# Antibody mutations against a Pseudomonas putative acetyltransferase

Target, a putative acetyltransferase from Pseudomonas: MPLRRAVISDIPQLMMIWERAVRATHHFLPEEGIAFFRPLVRDCYLPTLEVWVSESSKKAAAGFMALTGARLDMLFIDPAYQGQGHGCRLVEQAVRLYGPLTVDVNEQNETAVTFYMGRGFRLMGGPQQMA

Starting antibody Fv, with heavy and light chains each numbered sequentially: VH: EVQLVQSGAEVKKPGESLKISCRGSGYSFTDDWIGWVRQMPGKGLEWMGIIYPGDSDTRYSPSFQGQVTISADKSINTAYLQWSSLKASDTAMYYCARRPSYLNIAVYVFDYWGQGTLVTVSS VL: DIQMTQSPSSLSASVGDRVTITCRASQSIRFNLNWYQQKPGKTPKLLIYARSIRQSGVPSRFSGSGSGTDFTLTISSLQPEDFATYYCQQGLGKYLVSFGQGTKVEIK

Structure prediction before any mutation:
Amino acid sequence: MPLRRAVISDIPQLMMIWERAVRATHHFLPEEGIAFFRPLVRDCYLPTLEVWVSESSKKAAAGFMALTGARLDMLFIDPAYQGQGHGCRLVEQAVRLYGPLTVDVNEQNETAVTFYMGRGFRLMGGPQQMA
Amino acid sequence: EVQLVQSGAEVKKPGESLKISCRGSGYSFTDDWIGWVRQMPGKGLEWMGIIYPGDSDTRYSPSFQGQVTISADKSINTAYLQWSSLKASDTAMYYCARRPSYLNIAVYVFDYWGQGTLVTVSS
Amino acid sequence: DIQMTQSPSSLSASVGDRVTITCRASQSIRFNLNWYQQKPGKTPKLLIYARSIRQSGVPSRFSGSGSGTDFTLTISSLQPEDFATYYCQQGLGKYLVSFGQGTKVEIK
Repeated sequence: MPLRRAVISDIPQLMMIWERAVRATHHFLPEEGIAFFRPLVRDCYLPTLEVWVSESSKKAAAGFMALTGARLDMLFIDPAYQGQGHGCRLVEQAVRLYGPLTVDVNEQNETAVTFYMGRGFRLMGGPQQMA
Repeated sequence: EVQLVQSGAEVKKPGESLKISCRGSGYSFTDDWIGWVRQMPGKGLEWMGIIYPGDSDTRYSPSFQGQVTISADKSINTAYLQWSSLKASDTAMYYCARRPSYLNIAVYVFDYWGQGTLVTVSS
Repeated sequence: DIQMTQSPSSLSASVGDRVTITCRASQSIRFNLNWYQQKPGKTPKLLIYARSIRQSGVPSRFSGSGSGTDFTLTISSLQPEDFATYYCQQGLGKYLVSFGQGTKVEIK
């Protein structure tokens, strides 16, 4: 079974996934923006949220999600493992735990919006609002 | 470099209308929220509301709902705060400030602020 | 609504002093607390976000701590340029923002 809860020792690996995924999907994001969010993710979000990890067949972390109950706060897949169903498995686990999910999605993250819309999720906040 | 440049000081009489502006530069204006903050003379900071210029999604503090109008014109990278009928109690400094919203991470922080617009309303 | 209460409302201190300002939220805001500095006649400036993260360019003498409902801004060795009013602000929930009443730090 490839899903597990994150532990504190995972954070360095998850930060590498976060940075690779962000750089692969946000082609106009300035370095100042990444530098602003990096410590927020590392020191606040990952240590305090409910984080689930999707592992590769070799037990390497391939992606993760962070939850606040039914709210999906973060979902990032290492670019090297995209297209292998890791995002789908993570989202399915969140739905098993909490039922229908909500997200706060920025239009600049079109891949995440398309993924969530394809799964029938209700979007909240940012440039797209769905009730 | 991110900059928010506000319109100049205003001296008005009660009952007059007013629209003040906040122009953003050094970033993609439509990608982040612009908030408005009031500071009455000798008093603290009060959040009034916020707008996402990309689609004009606008949210107001309950204390200011129906008292002001927040708007934006993304074609000239400008947000606005507007009164239809000023009161003497509207005398204050008004700041605009940027809320970053990159990366689908919900954080309510104002990282860059305008220089402020002093509005004086007196008979 | 989440009420933010700062204490003290003002304090007098000398250059080199350690200064501590507290901020209490009416309900848990976890790590979602920000600190701003406003010098007389100047625009507010972000110092600390998410409880303890210093904004770029902020000196290391400024630090933030706390969690849940109780938060502290510390200036480890007060400098002449630090005489200002400091505001906490809760950042929980995109629909609601509230500031503390402010703490004025003055020259003794």

All structures and binding outcomes here are computed predictions, not measurements.

## Light A50L and K94W

Light A50 grazes target L40 and C44, and light K94 grazes target D104, M124 and G125. What does enlarging both do?

Result: The mutant ranks far worse, and the starting design stays. No reliable pose emerges, so contacts cannot explain the loss.

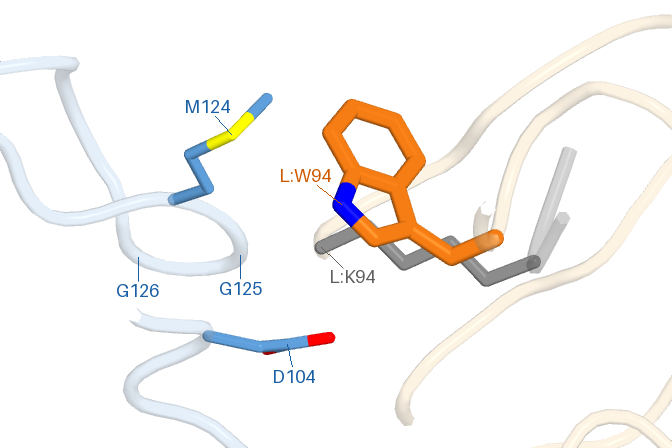
Light K94W near target D104, M124 and G125, with the old side chain gray, the new one orange and target residues blue. The close-ups each come from a single predicted structure, whose polar contacts are dashed; the text follows the consensus of the predictions, so the two can differ.

## Heavy Y102L and light V97I

Heavy Y102, in CDR-H3, rests against target L29, G33 and F37, while light V97 has no consistent contact. How do leucine and isoleucine compare?

Result: A predicted gain makes this the running best. The pose shifts, heavy L102 meets target W18, V22, H26 and F37, and heavy I105 gains target M74 and F76. Leucine probably suits this largely hydrophobic pocket, though neither mutation is tested alone.

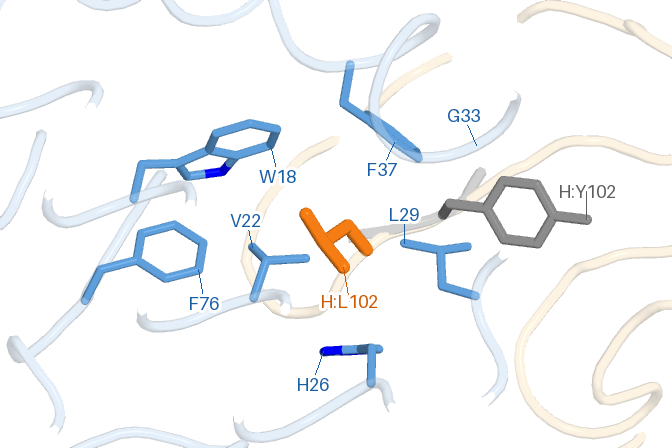
Heavy Y102L with target W18, V22, H26 and F37.

## Heavy L102I and L103A

Heavy L102 occupies that pocket, while heavy L103 now only brushes target F76. What follows from reshaping one and shortening the other?

Result: The ranking holds about level, and neither is kept. Heavy I102 trades target W18 for L29, while heavy A103 touches target F76 and hydrogen-bonds through its backbone to H26. A large hydrophobic side chain seems unnecessary at heavy 103.

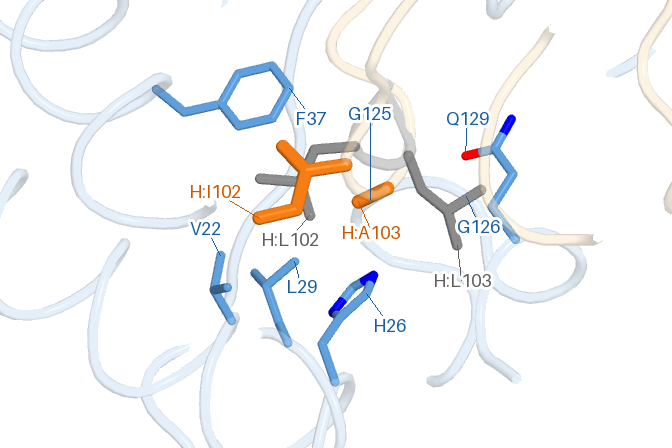
Heavy L102I and L103A with target V22, H26, L29 and F37.

## Heavy L103E

Heavy L103 makes only that glancing contact with target F76. How does an acidic side chain fare?

Result: It ranks better and joins the running best. In a shifted pose, heavy E103 lies against target H26 and M124. Later models show it hydrogen-bonding to that histidine, a plausible reason to prefer glutamate.

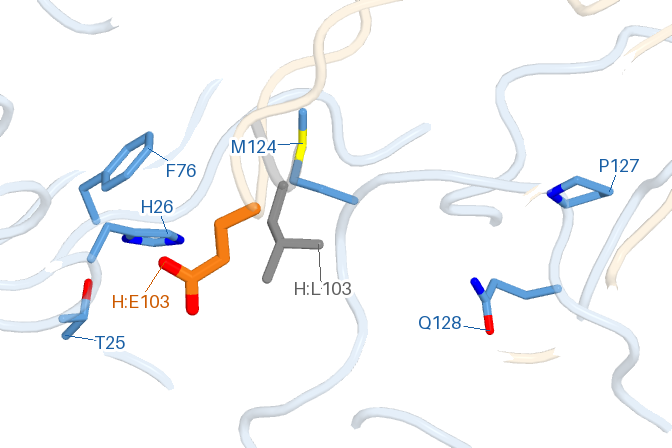
Heavy L103E with target H26, F76 and M124.

## Light F31S

Light F31, in CDR-L1, leans on target C44 and Y45. What happens with a small polar residue?

Result: This is a predicted loss, so phenylalanine stays. The pose moves, and light S31 scarcely reaches target C44. The ring probably provides nonpolar coverage that serine cannot.

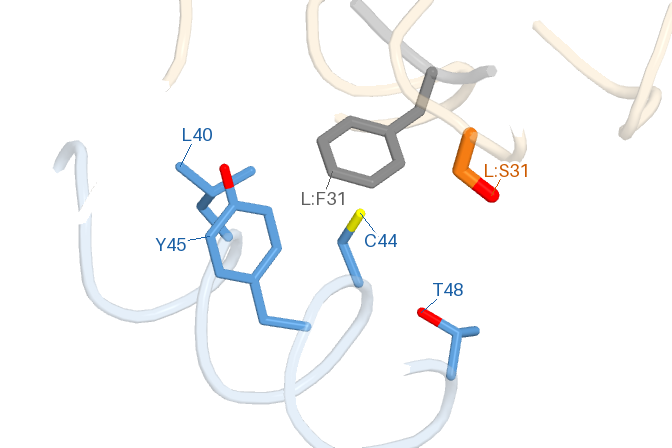
Light F31S with target C44 and Y45.

## Heavy N104Q and A106R

Heavy N104 now barely reaches target D73, and the backbone of heavy A106 hydrogen-bonds to target Y45. What do longer side chains bring?

Result: The pair ranks better and is carried forward. With the pose adjusted, heavy Q104 contacts target D73, V103 and D104, hydrogen-bonding to the D104 backbone. Heavy R106 keeps the backbone bond and forms a salt bridge with target D73, despite the similarly charged target R71 nearby. Added reach may help both, but their contributions are not separated.

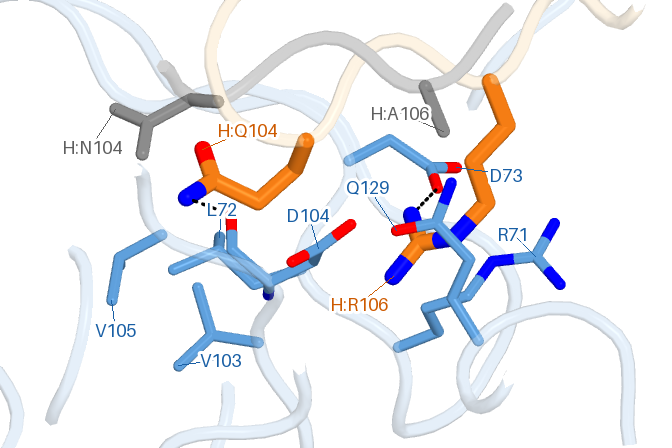
Heavy N104Q and A106R with target R71, D73, V103 and D104.

## Heavy S28T and light N32F

Heavy S28 skims target Q108, and light N32 has no lasting contact. How do threonine and phenylalanine perform?

Result: Little changes in the ranking, and the running best stands. Light F32 meets target Y45, but heavy Q104 loses target D104 as the pose shifts, perhaps offsetting the added packing.

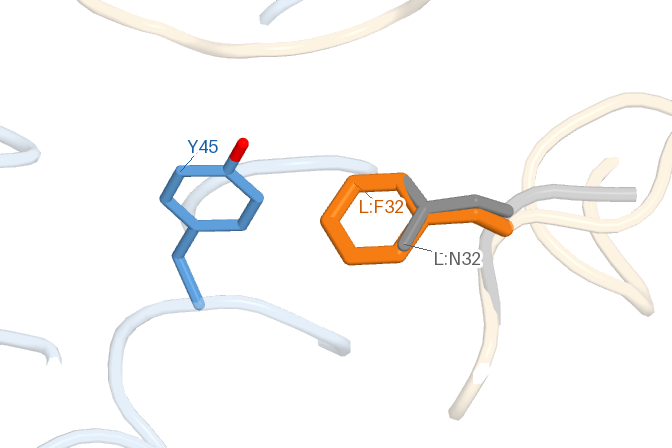
Light N32F with target Y45.

## Heavy S28T and V109P

Heavy S28 lies at the edge of target Q108, while heavy V109 sits against target F36. What if the same threonine comes with a proline?

Result: A large predicted loss excludes the pair. Heavy P109 still touches target F36, and heavy Q104 exchanges target D104 for Y116. Since heavy S28T appeared in a neutral mutant, proline is the likelier cause, possibly by constraining CDR-H3.

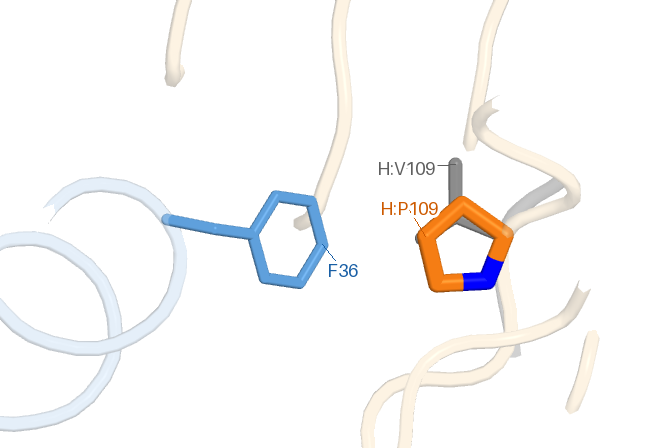
Heavy V109P with target F36.

## Heavy Q104F and V109R

Heavy Q104 contacts target D73, V103 and D104, and heavy V109 contacts target F36. What comes of an aromatic ring and a positive charge here?

Result: The mutant ranks far worse and is dropped. Without a dependable pose, the cause is uncertain: phenylalanine cannot make glutamine's hydrogen bond, and arginine may suit the nonpolar contact poorly.

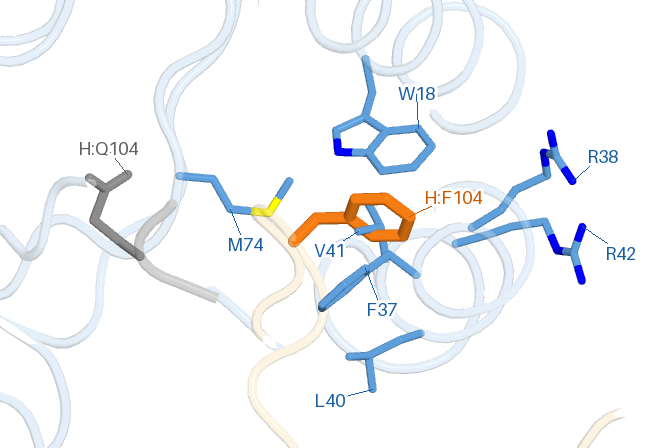
Heavy Q104F, laid onto the earlier design's pose, with target W18, F37, V41 and M74.

## Heavy E103G and light Y49A

Heavy E103 hydrogen-bonds to target H26 and touches F76. Light Y49, a framework residue, lies on target F36 and hydrogen-bonds to its backbone. What does trimming both do?

Result: The running best stays, as this ranks worse. In a shifted pose, heavy G103 makes a backbone hydrogen bond with target E107, and light A49 merely grazes target L40. New heavy-chain contacts with target N106 apparently fail to replace those lost.

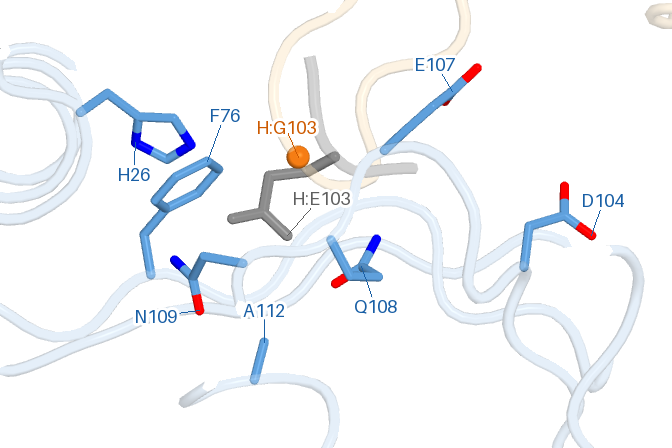
Heavy E103G with target H26, F76 and E107.

## Heavy L102I and light F31L

Heavy L102 contacts target W18, V22, H26 and F37, while light F31 covers target C44 and Y45. Are these hydrophobic residues interchangeable with others?

Result: The predicted loss is large, and both are discarded. Heavy I102 again trades target W18 for L29, heavy E103 loses its hydrogen bond, and light L31 retains only target C44. Heavy L102I was tolerated in another setting, so suspicion falls on the missing ring, as with light F31S.

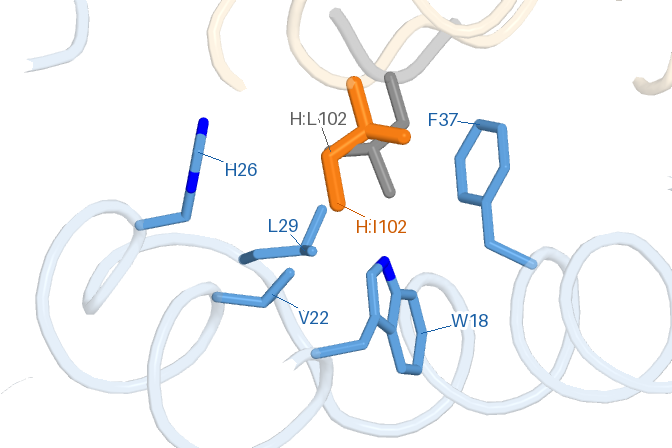
Heavy L102I with target W18, V22, H26, L29 and F37.

## Heavy W33V and light Q55W

Heavy W33, in CDR-H1, rests on target G126 and P127, while light Q55 brushes target F36. What happens when one shrinks and the other grows?

Result: It ranks worse and is set aside. The pose changes, heavy V33 loses contact, and light W55 settles against target F36. That new aromatic contact is not enough, and either mutation could be responsible.

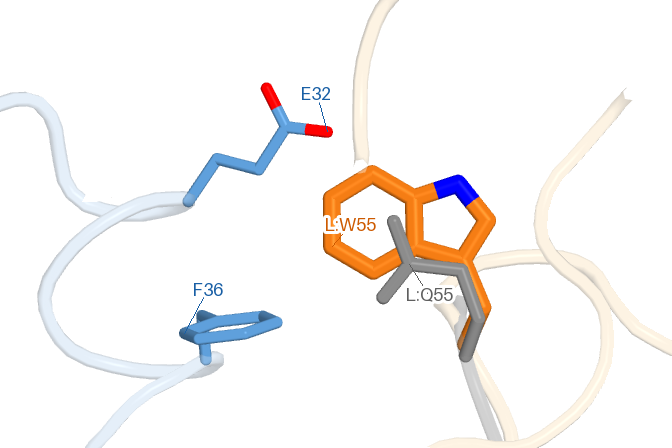
Light Q55W with target E32 and F36.

## Heavy R106D and light A50V

Heavy R106 pairs with target D73 near R71, and light A50 grazes target L40 and C44. How does a charge reversal fare alongside a larger side chain?

Result: The mutant ranks far worse and is not retained. Heavy D106 forms a salt bridge with target R71 but sits near the acidic D73, and heavy Q104 changes partners. Light V50 presses against target L40 and C44. Repulsion, crowding or both may be responsible.

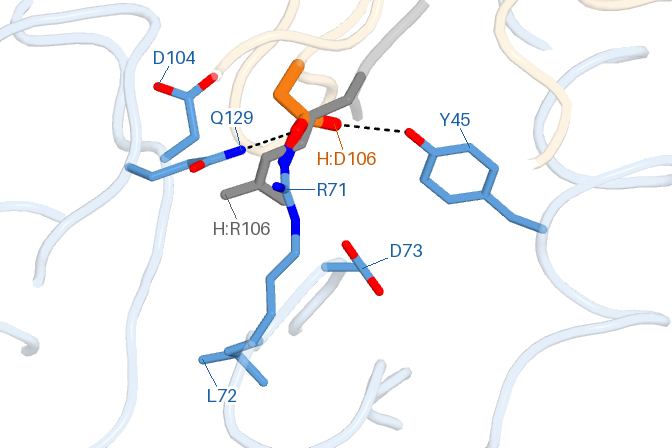
Heavy R106D with target Y45, R71 and D73.

## Heavy W33M and light Y49F

Heavy W33 covers target G126 and P127, and light Y49 hydrogen-bonds to the target F36 backbone. What do methionine and phenylalanine change?

Result: A predicted loss leaves the running best in place. Heavy M33 makes no stable contact. Light F49 still touches target F36 but lacks the hydroxyl for the bond, and heavy V109 leaves that ring as the pose shifts.

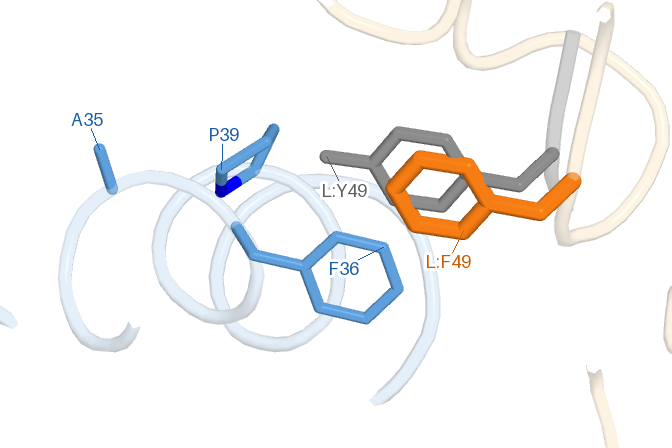
Light Y49F with target A35, F36 and P39.

## Heavy W33M and Y52Q

Heavy W33 lies on target G126 and P127, while heavy Y52 skims target N106. How does the methionine fare with this partner?

Result: The ranking is essentially unchanged, and neither is adopted. Heavy M33 again loses contact, heavy Q52 still skims target N106, and light R30 gains a hydrogen bond to target T48. The tryptophan seems dispensable, which implicates light Y49F in the preceding loss.

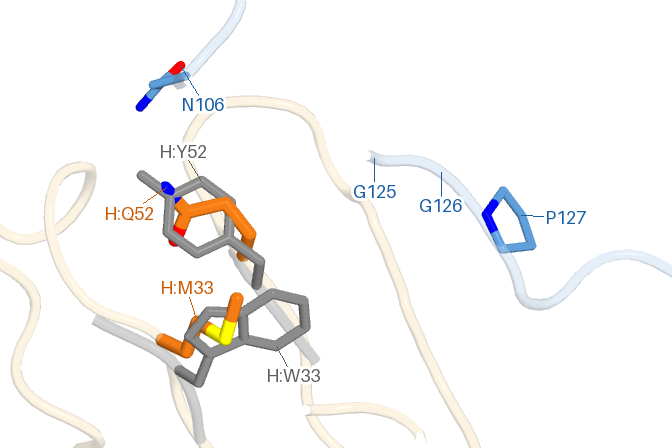
Heavy W33M and Y52Q with target N106, G126 and P127.

## Light R30F and A50I

Light R30 has no regular contact in the running best, and light A50 just reaches target L40 and C44. What does more hydrophobic bulk do?

Result: It ranks far worse, and the running best stands. Light F30 finds no partner. Light I50 packs against target L40 and C44, while light F31 loses target Y45, suggesting crowding.

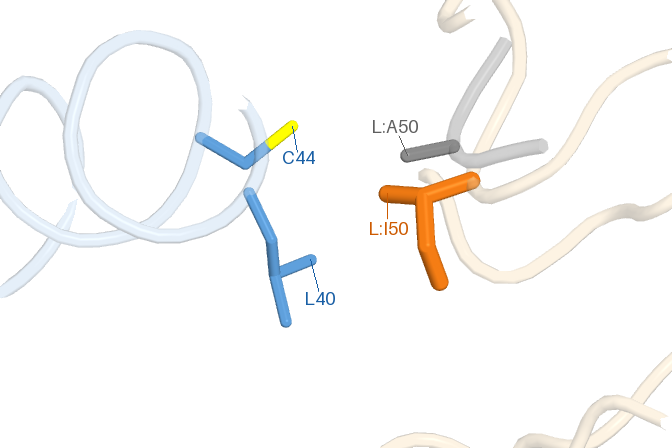
Light A50I with target L40 and C44.

## The overall best design

The best design carries heavy Y102L, L103E, N104Q and A106R, plus light V97I. It ranks far better than the start, with moderate confidence in its predicted interface.

Its sequence: VH: EVQLVQSGAEVKKPGESLKISCRGSGYSFTDDWIGWVRQMPGKGLEWMGIIYPGDSDTRYSPSFQGQVTISADKSINTAYLQWSSLKASDTAMYYCARRPSLEQIRVYVFDYWGQGTLVTVSS VL: DIQMTQSPSSLSASVGDRVTITCRASQSIRFNLNWYQQKPGKTPKLLIYARSIRQSGVPSRFSGSGSGTDFTLTISSLQPEDFATYYCQQGLGKYLISFGQGTKVEIK

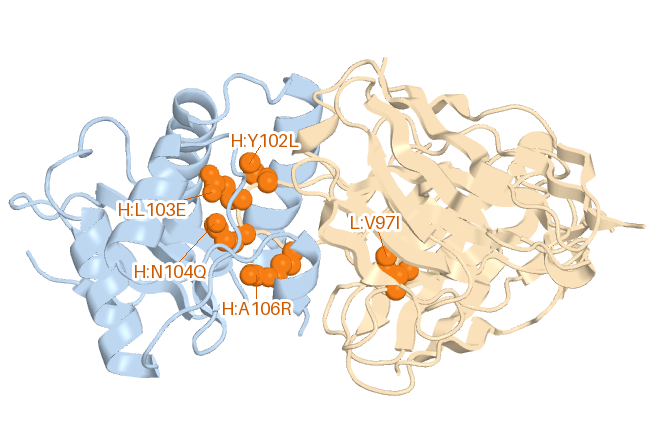
The whole final complex, with the target pale blue, the binder pale orange and side chains that differ from the start as orange spheres.

## What this target wants

The predictions favor an interface built around CDR-H3. They prefer an aliphatic residue at heavy 102 for target W18, V22 and F37, and glutamate at heavy 103 beside target H26. Heavy Q104 and R106 together offer long polar side chains to target D104 and D73. Heavy I105, V107 and V109 supply nonpolar contacts with target F37, L40 and F36, respectively.

On the light chain, the models favor an aromatic ring at 31 against target C44 and Y45, and tyrosine at 49 for the target F36 backbone. Light 50 is probably best kept small, since every enlargement accompanies a large predicted loss, though none is tested alone. With the same caveat, the predictions discourage phenylalanine at heavy 104, aspartate at heavy 106, and proline or arginine at heavy 109.